# Nanobody designs against an IS110 family transposase

The target site is mostly greasy but ringed with charge. Its helices present Phe84, Ala87 and Ala88 as a shallow apolar patch, with Tyr80 and Leu109 to one side. Arg83 and Arg104 sit close by, as does the acidic Asp110. A binder has to cover the patch without burying a charge that finds no partner, and small alanines leave little relief to grip.

The target is an IS110 family transposase from Roseobacteraceae, possibly one domain of it. Enzymes of this family move mobile DNA elements in bacteria. Nothing described here has been made or assayed: structures and binding effects alike are computed.

Target sequence: MTKLSIGVDVFKDHLDIYVLPAGNVMTVKNRKGCFSALARRFRKLGPQIIVLEPTGPYHRGFEQAMHDAGLPTCKVNPLYARRFAQAAGILAKTDRVDAAMLARMGFALDLQRQQPQGEQLPACASWPCSGEG

Starting nanobody: QVKLEESGGGLVQAGRSLRLSCAASEHTSNFAIIGWFRQAPGKERESVAVIYIRGDTTSYADSVKGRFTISRDNAKKTLYLQMNSLKPEDTAVYYCAALSRSDLAYLSWGQGTQVTVSS

Co-folded model of the target and the binder:
């Protein structure tokens, strides 16, 4: 099975999407009504990781929808994305990182899936093990 | 901290070749990206050639495609740049750079080696 990385550059009203290794591109609306169809498309692709960068409030809906669909996302630190782009020789000092660069990060690095920030999860406290059948 | 040390620069006539080396303090397989950059006087630093380690794929600036070859020897912890058909426009300080695979905030640079191409 081919290893896939999806980079997603999140804007207020749209998402730019890049899929590696095939190089496919897509643009979809950044609205809740569009996320279910996008998640189904991504599930069929079987990505190893979907990579995005924090974009104020604009990424939260998308990130949550992918997580709810069981898809592996990683929200990379903007500093790391810029360092990666600099090392790749693609980013001028002031240019923003795009979907293709984010996809390349996921393809080139062993990024770990993450929980969406702001989701209310149980505190990681001690809890009783109760796996008895 | 990764240490990088370039060597092999010098004065060379146009049309000739040079081979640059970059000695790293770690095996090249420990990096996400390793590559060569250059900076001519009064210009911004620019990428020349890079290797994406995981895929072992290379990328070149358009201005050097077909003339320069990047390669690495993981066992010797060394990155190379073979520069053929040199032009006066290739005159610059050449830098080795490496991005850590485990700490992406950590982009290391060498001190640079001067390449001067005379017409």
């Amino acid at each position: 099975m081919t290893k896939l990385s999806i980079g997603v550059d999140v804007f207020k009203d749209h998402l730019d999407i890049y899929v590696l290794p095939a190089g496919n591109v897509m643009t979809v609306k950044n609205r809740k009504g569009c996320f279910s169809a996008l998640a189904r498309r991504f599930r069929k692709l079987g990505p190893q990781i979907i990579v995005l960068e924090p974009t104020g409030p604009y990424h939260r809906g998308f990130e949550q929808a992918m997580h709810d669909a069981g898809l592996p996302t990683c929200k990379v630190n903007p500093l790391y994305a810029r360092r990666f782009a600099q090392a790749a020789g693609i980013l001028a000092k002031t240019d923003r990182v795009d979907a293709a660069m984010l996809a390349r990060m996921g393809f080139a690095l062993d990024l770990q899936r993450q929980q969406p920030q702001g989701e209310q999860l149980p505190a990681c406290a001690s809890w009783p093990c109760s796996g008895e059948g | 901290q990764v240490k990088l040390e370039e060597s092999g620069g010098g004065l060379v006539q146009a049309g000739r070749s040079l081979r640059l080396s970059c000695a790293a303090s770690e095996h090249t397989s420990n990096f996400a990206i390793i590559g060569w950059f250059r900076q001519a006087p009064g210009k911004e630093r620019e990428s020349v050639a890079v290797i994406y380690i995981r895929g072992d794929t290379t990328s070149y600036a358009d201005s050097v495609k077909g003339r320069f070859t990047i390669s690495r020897d993981n066992a010797k912890k060394t990155l190379y740049l073979q520069m053929n058909s040199l032009k006066p426009e290739d005159t610059a300080v050449y830098y080795c750079a490496a991005l850590s695979r485990s700490d992406l905030a950590y982009l290391s640079w060498g001190q640079g080696t001067q390449v001067t191409v005379s017409s």

In the starting model, the binder's Ile33 (CDR1), Tyr52 (CDR2) and Leu99 (CDR3) all touch the target's Phe84. Arg54 (CDR2) and Arg101 (CDR3) form salt bridges with Asp110. Leu104, Ala105 and Leu107 extend CDR3 over Tyr80, Gln86 and Ala87. Each design below modifies the running best, which changes only when a new design ranks higher.

## I33F and A105M

Ile33 in CDR1 lies against the target's Phe84, Ala87 and Ala88, while Ala105 in CDR3 touches Tyr80. Both mutations add bulk, one aromatic and one flexible. The pair is strongly disfavored by the calculation, and the start remains the running best. The model no longer settles on a reliable arrangement, so there are no new contacts to read. Possibly the larger side chains are hard to fit in a close-packed area.

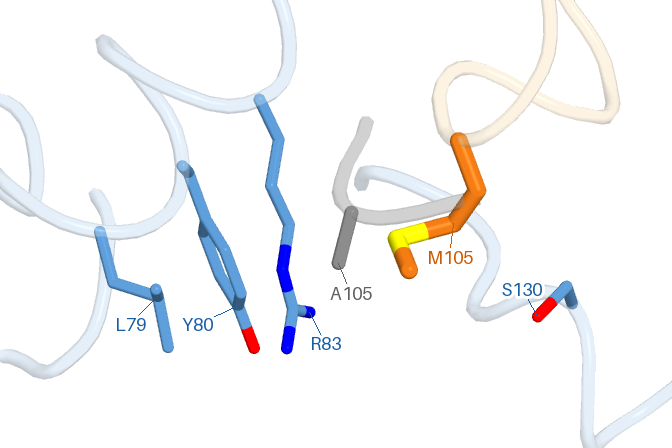
A105M, with the old side chain in gray, the new one in orange and the target's Leu79, Tyr80, Arg83 and Ser130 in blue. Here and below, any dashes link polar atoms that lie close in one sampled model; the text goes by what most predictions agree on, which may be fewer bonds.

## Y52T and L107D

The binder's Tyr52 in CDR2 spans the target's Phe84, Ala88 and Arg104, and Leu107 in CDR3 covers Gln86 and Ala87. Threonine is much smaller than tyrosine, and aspartate swaps a greasy side chain for a charged one. Together they are predicted to be very harmful, so the running best stays. Binding is no longer modelled with confidence. Loss of apolar surface at both positions is a plausible cause.

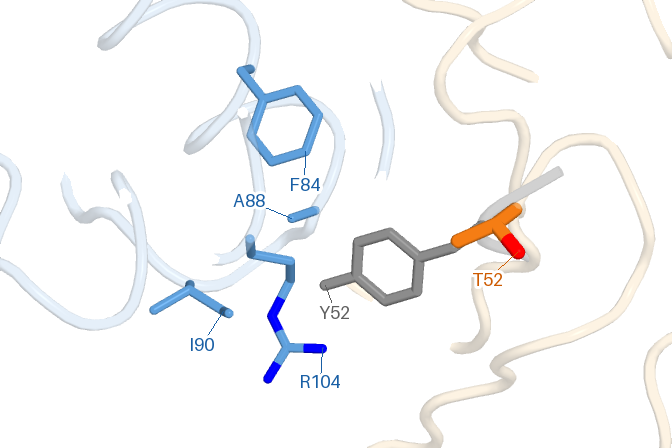
Y52T, laid onto the earlier design's pose, beside the target's Phe84, Ala88, Ile90 and Arg104.

## Y52E and A105L

Tyr52 is changed again, now to an acid that could in principle pair with the target's Arg104. Ala105, next to Tyr80, becomes leucine. This design is expected to hurt binding badly and is dropped. No trustworthy pose emerges, so whether Glu52 ever meets Arg104 cannot be said. A likely cost is the loss of the aromatic ring over Phe84 and Ala88.

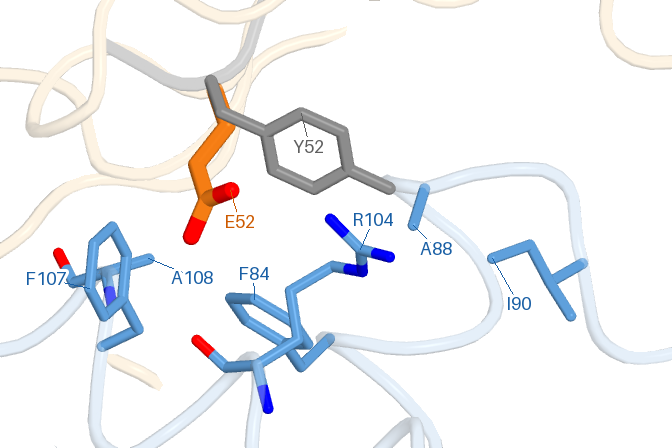
Y52E, laid onto the earlier design's pose, with the target's Phe84, Ala88, Ile90, Arg104, Phe107 and Ala108.

## I33D and L107F

Here Ile33, on the target's Phe84, Ala87 and Ala88, becomes a short acid, and Leu107, on Gln86 and Ala87, becomes a large aromatic. The calculation comes out heavily against the pair, and the running best is unchanged. The predicted complex loses its definition. An aspartate facing an apolar patch probably pays to shed its water, though Phe107 may share the blame.

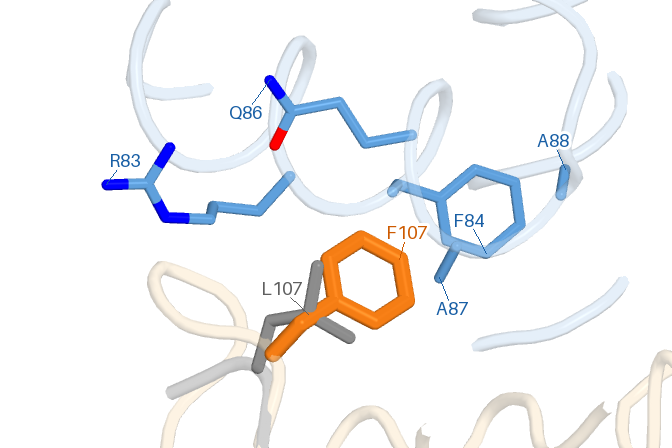
L107F, laid onto the earlier design's pose, near the target's Arg83, Phe84, Gln86, Ala87 and Ala88.

## I33E and L99V

Glutamate now replaces Ile33. Leu99 in CDR3, which rests on the target's Arg83, Phe84 and Ala87, is trimmed to valine. The two mutations are predicted to be severely harmful, and neither is kept. Again the model offers no dependable interface. A charge over the greasy patch and a shorter side chain beside it could each contribute; the design does not separate them.

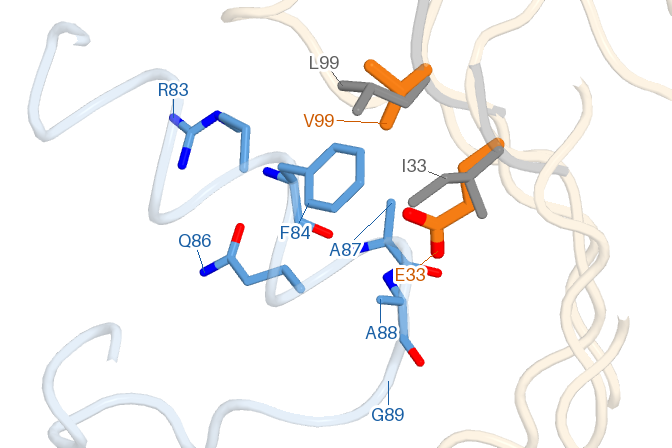
I33E and L99V, laid onto the earlier design's pose, around the target's Arg83, Phe84, Gln86, Ala87, Ala88 and Gly89.

## A105S and L107I

Ala105 touches the target's Tyr80, and Leu107 lies on Gln86 and Ala87. Serine adds a small polar group, while isoleucine keeps leucine's size but branches closer to the backbone. This pair is favored by the calculation and becomes the running best. The backbone of Ser105 now hydrogen-bonds to the target's Arg83, and Ile107 touches Arg83 as well as Gln86 and Ala87. The gain may come from this closer engagement of Arg83, with credit shared between the two.

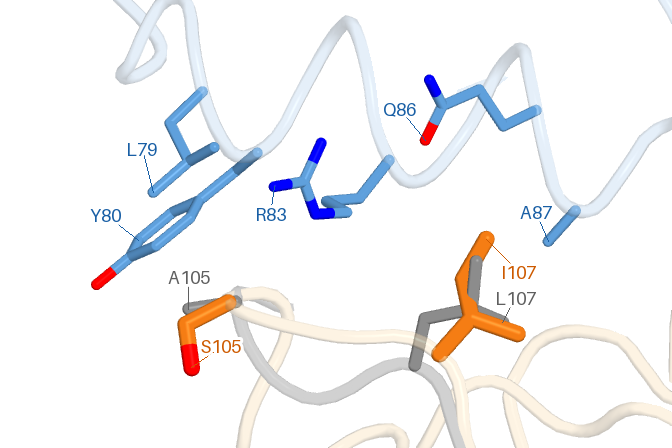
A105S and L107I beside the target's Leu79, Tyr80, Arg83, Gln86 and Ala87.

## L99I and I107V

Both mutations are conservative. Leu99 contacts the target's Arg83, Phe84 and Ala87; Ile107 contacts Arg83, Gln86 and Ala87. Even so, the combination is expected to hurt a great deal, and the running best holds. No confident interface is predicted. The chemistry barely changes, so shape is the likelier issue, but the contacts cannot show which position matters.

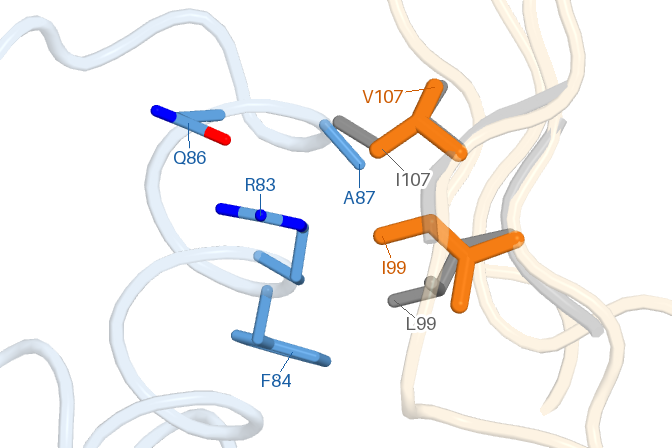
L99I and I107V, laid onto the earlier design's pose, with the target's Arg83, Phe84, Gln86 and Ala87.

## I33F and L104Y

I33F returns, this time with a mutation at Leu104, the CDR3 residue that touches the target's Tyr80 and Leu109. The result is predicted to be harmful, and the design is set aside. Tyr104 does gain contacts, reaching Val76, Met105 and Leu111 and hydrogen-bonding to the backbone of Asn77. The whole pose shifts, however: Phe33 loses Ala88, as does the binder's Val50, and Phe37 and Ser47 leave Gly89. New contacts at the edge may not repay those lost over the patch.

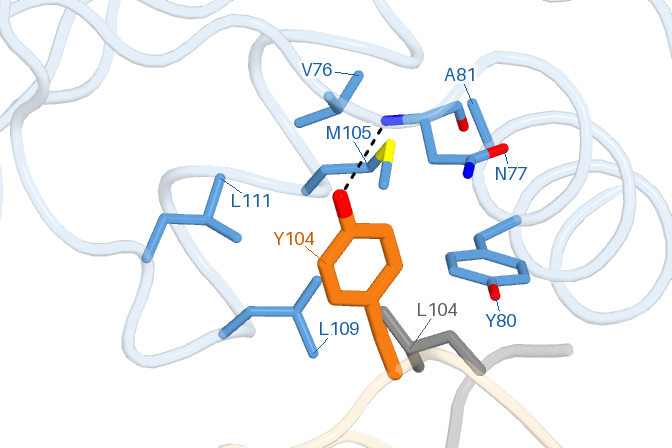
L104Y near the target's Val76, Asn77, Tyr80, Ala81, Met105, Leu109 and Leu111.

## R54Y and S105W

Arg54 in CDR2 forms a salt bridge with the target's Asp110 and touches Ala108, although Lys3 brings a like charge nearby. Ser105 holds Arg83 through its backbone. This design is strongly disfavored by the calculation, so both original residues stay. Trp105 keeps the backbone hydrogen bond and adds contacts with Leu79 and Tyr80, while Tyr54 retains only Ala108. The missing salt bridge is a reasonable suspect, though the bulky tryptophan cannot be cleared.

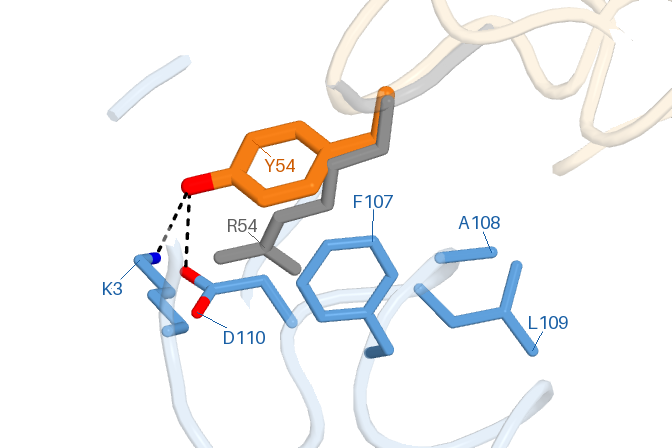
R54Y, with the old binder laid onto the new pose, near the target's Lys3, Phe107, Ala108, Leu109 and Asp110.

## R101V and Y106E

In the running best, Arg101 in CDR3 no longer holds Asp110 and only grazes the target's Ala108 and Leu109. Tyr106 just brushes Arg83. The two mutations together are predicted to be helpful, and this design becomes the running best. Val101 makes no lasting contact, and Glu106 still only skims Arg83. Elsewhere, the binder's Phe37 and Arg45 reach Leu91. Glu106 may benefit from sitting near a positive charge, but no salt bridge is seen, and the contacts do not settle the cause.

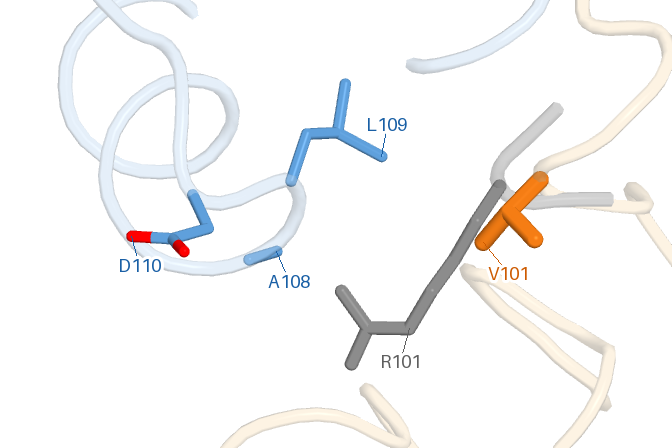
R101V beside the target's Ala108, Leu109 and Asp110.

## Y52F and L99M

Y52F removes only the hydroxyl from a residue that touches the target's Phe84, Ala88 and Arg104. L99M puts a longer, more flexible side chain on Arg83, Phe84 and Ala87. The pair is expected to hurt, and the running best stands. Met99 keeps all of leucine's contacts, but Phe52 loses Phe84, and the binder's Phe37 and Arg45 lose Leu91. The slackened grip on Leu91 could explain part of the drop.

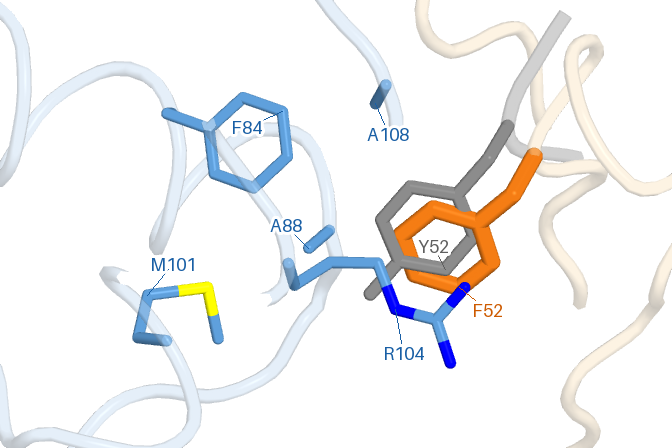
Y52F with the target's Phe84, Ala88, Met101, Arg104 and Ala108.

## Y52F and L99P

The same Y52F is now paired with proline at Leu99, again on the target's Arg83, Phe84 and Ala87. This version is predicted to be far more damaging relative to the running best, which is retained. The modelled interface is no longer reliable. Since Y52F is common to both designs, the steeper fall points to proline, whose rigid ring probably disturbs the CDR3 backbone.

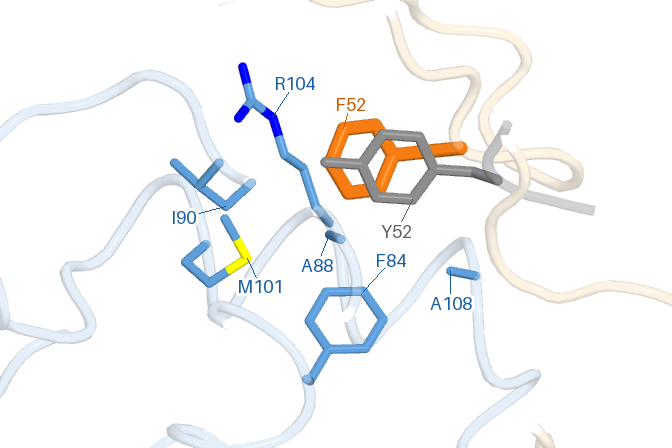
Y52F near the target's Phe84, Ala88, Ile90, Met101, Arg104 and Ala108.

## I33Y and I107W

Two large aromatics replace two isoleucines: Ile33, on the target's Phe84, Ala87 and Ala88, and Ile107, on Arg83, Gln86 and Ala87. The calculation strongly disfavors them, and neither is carried forward. The model finds no convincing way to dock the binder. Excess bulk on a tight, shallow surface is a plausible reason.

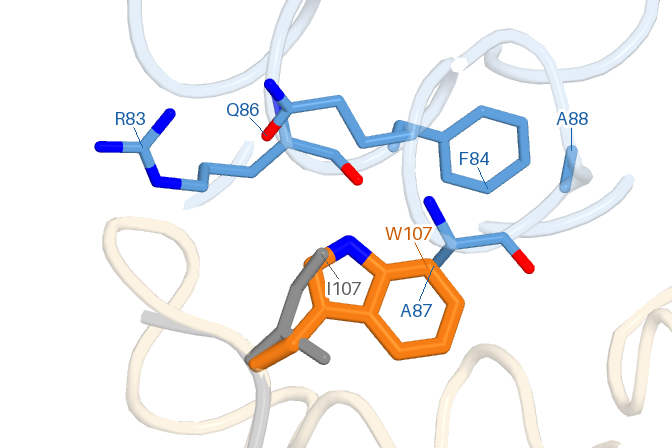
I107W, laid onto the earlier design's pose, around the target's Arg83, Phe84, Gln86, Ala87 and Ala88.

## Y52R and L99D

Tyr52, near the target's Arg104, becomes a second arginine, and Leu99, on Arg83, Phe84 and Ala87, becomes an acid. The pair is predicted to be very harmful, leaving the running best in place. Confidence in the complex is lost. Arg52 would bring like charge towards Arg104, and Asp99 would put a charge against Phe84, so either could be at fault.

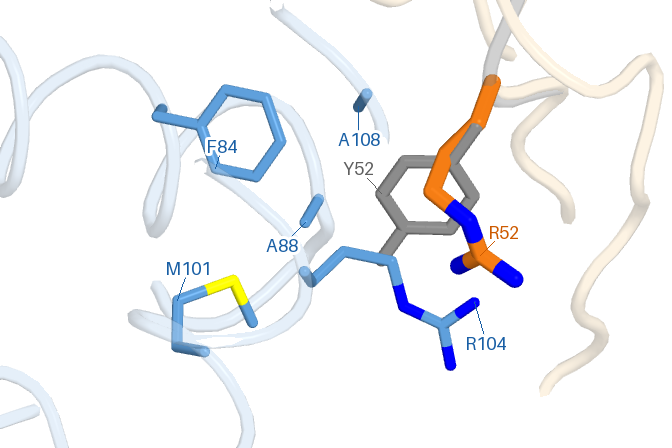
Y52R, laid onto the earlier design's pose, with the target's Phe84, Ala88, Met101, Arg104 and Ala108.

## G55E and V101R

Neither Gly55 in CDR2 nor Val101 in CDR3 has a steady contact with the target. The first mutation adds an acid; the second restores the starting arginine. The design is expected to help and becomes the running best. Glu55 forms a salt bridge with the target's Arg104 and touches Phe107, while Arg101 rests on Leu109. Some contacts go, including Tyr52 on Phe84. The new charge pair probably helps, though its share cannot be separated from that of Arg101.

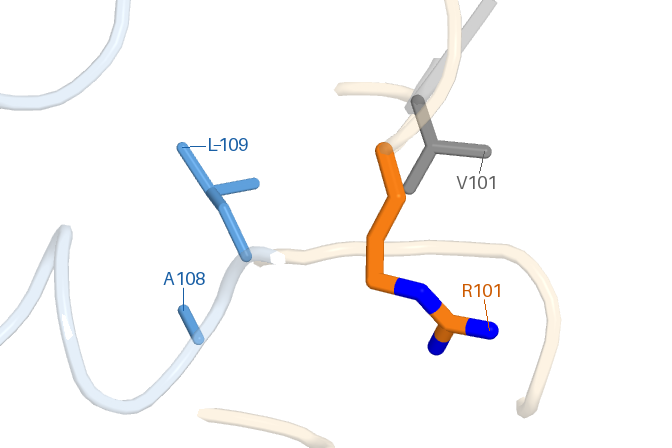
V101R beside the target's Ala108 and Leu109.

## V50E and S105N

Val50 in CDR2 sits on the target's Ala88, and the backbone of Ser105 hydrogen-bonds to Arg83. An acid and a larger polar side chain take their places. Predicted binding suffers heavily, and the running best is kept. The interface can no longer be modelled with confidence. Glutamate against an alanine has no evident partner, which may be the main cost.

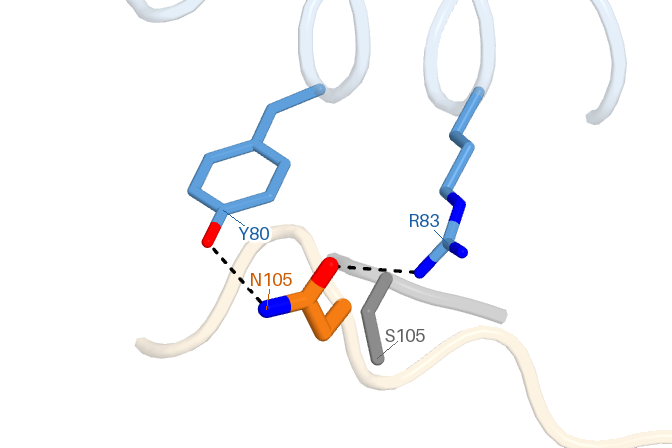
S105N near the target's Tyr80 and Arg83.

## Y52W and S105G

Tyr52 now touches the target's Ala88 and Arg104, and Ser105 still holds Arg83 through its backbone. Tryptophan enlarges the first; glycine strips the second of its side chain. The change is disfavored by the calculation, and the running best remains. Trp52 gains Phe84 and Met101, but Gly105 only skims Arg83, and contacts with Leu91 and Leu109 disappear. The weaker hold on Arg83 may outweigh the wider aromatic surface.

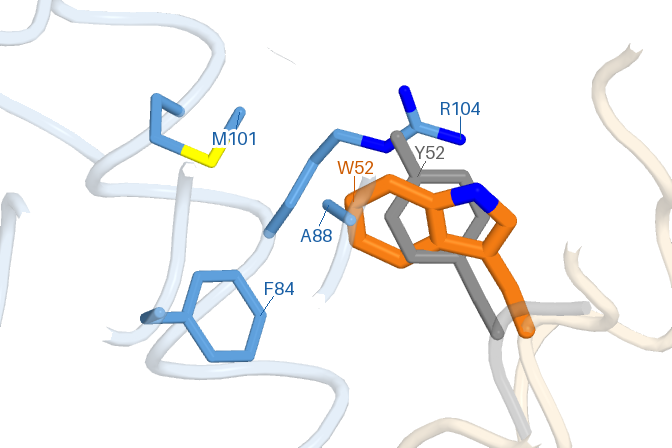
Y52W with the target's Phe84, Ala88, Met101 and Arg104.

## The overall best design

The best design is the one that adds G55E and V101R. Compared with the start it carries G55E, A105S, Y106E and L107I, with arginine back at position 101. It is predicted to be far better than the start, with a confidently modelled interface.

Best design: QVKLEESGGGLVQAGRSLRLSCAASEHTSNFAIIGWFRQAPGKERESVAVIYIREDTTSYADSVKGRFTISRDNAKKTLYLQMNSLKPEDTAVYYCAALSRSDLSEISWGQGTQVTVSS

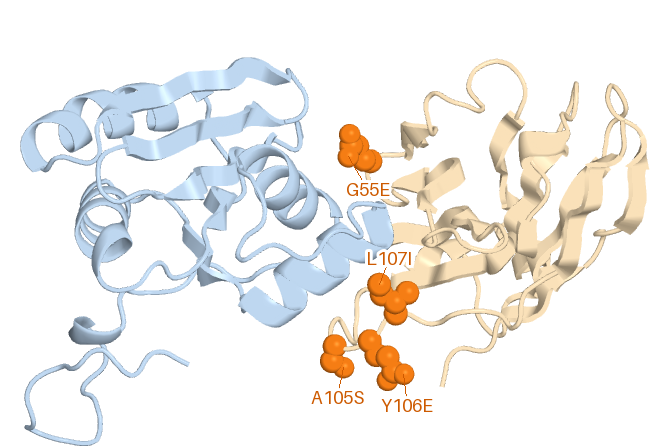
The whole complex, with the target in pale blue, the binder in pale orange and the side chains that differ from the start as orange spheres.

## What this target wants from a binder

The predictions favor a compact, apolar core over the target's Phe84, Ala87 and Ala88. Binder positions 33, 50 and 99 supply it with isoleucine, valine and leucine. No replacement tried there ranks higher, whether charged, larger or merely reshaped, though each was tested alongside another mutation. Position 107 also appears to want a mid-sized greasy side chain: isoleucine is in the best design, while aspartate, phenylalanine, valine and tryptophan all appear in designs that fell.

Tyrosine is the safest choice at position 52, where smaller, charged and other aromatic side chains all accompany losses. Position 105 seems to suit a small serine, with the backbone held close to the target's Arg83. That hydrogen bond is not enough by itself, since the design with Trp105 keeps it and still falls.

Around the rim, charge is favored where it meets its opposite: Arg54 with the target's Asp110, and Glu55 with Arg104. Position 101 is less clear, because valine and arginine each arrive in a design that improves. What to avoid is a charge facing the alanines and Phe84, added bulk in the core, and proline at position 99.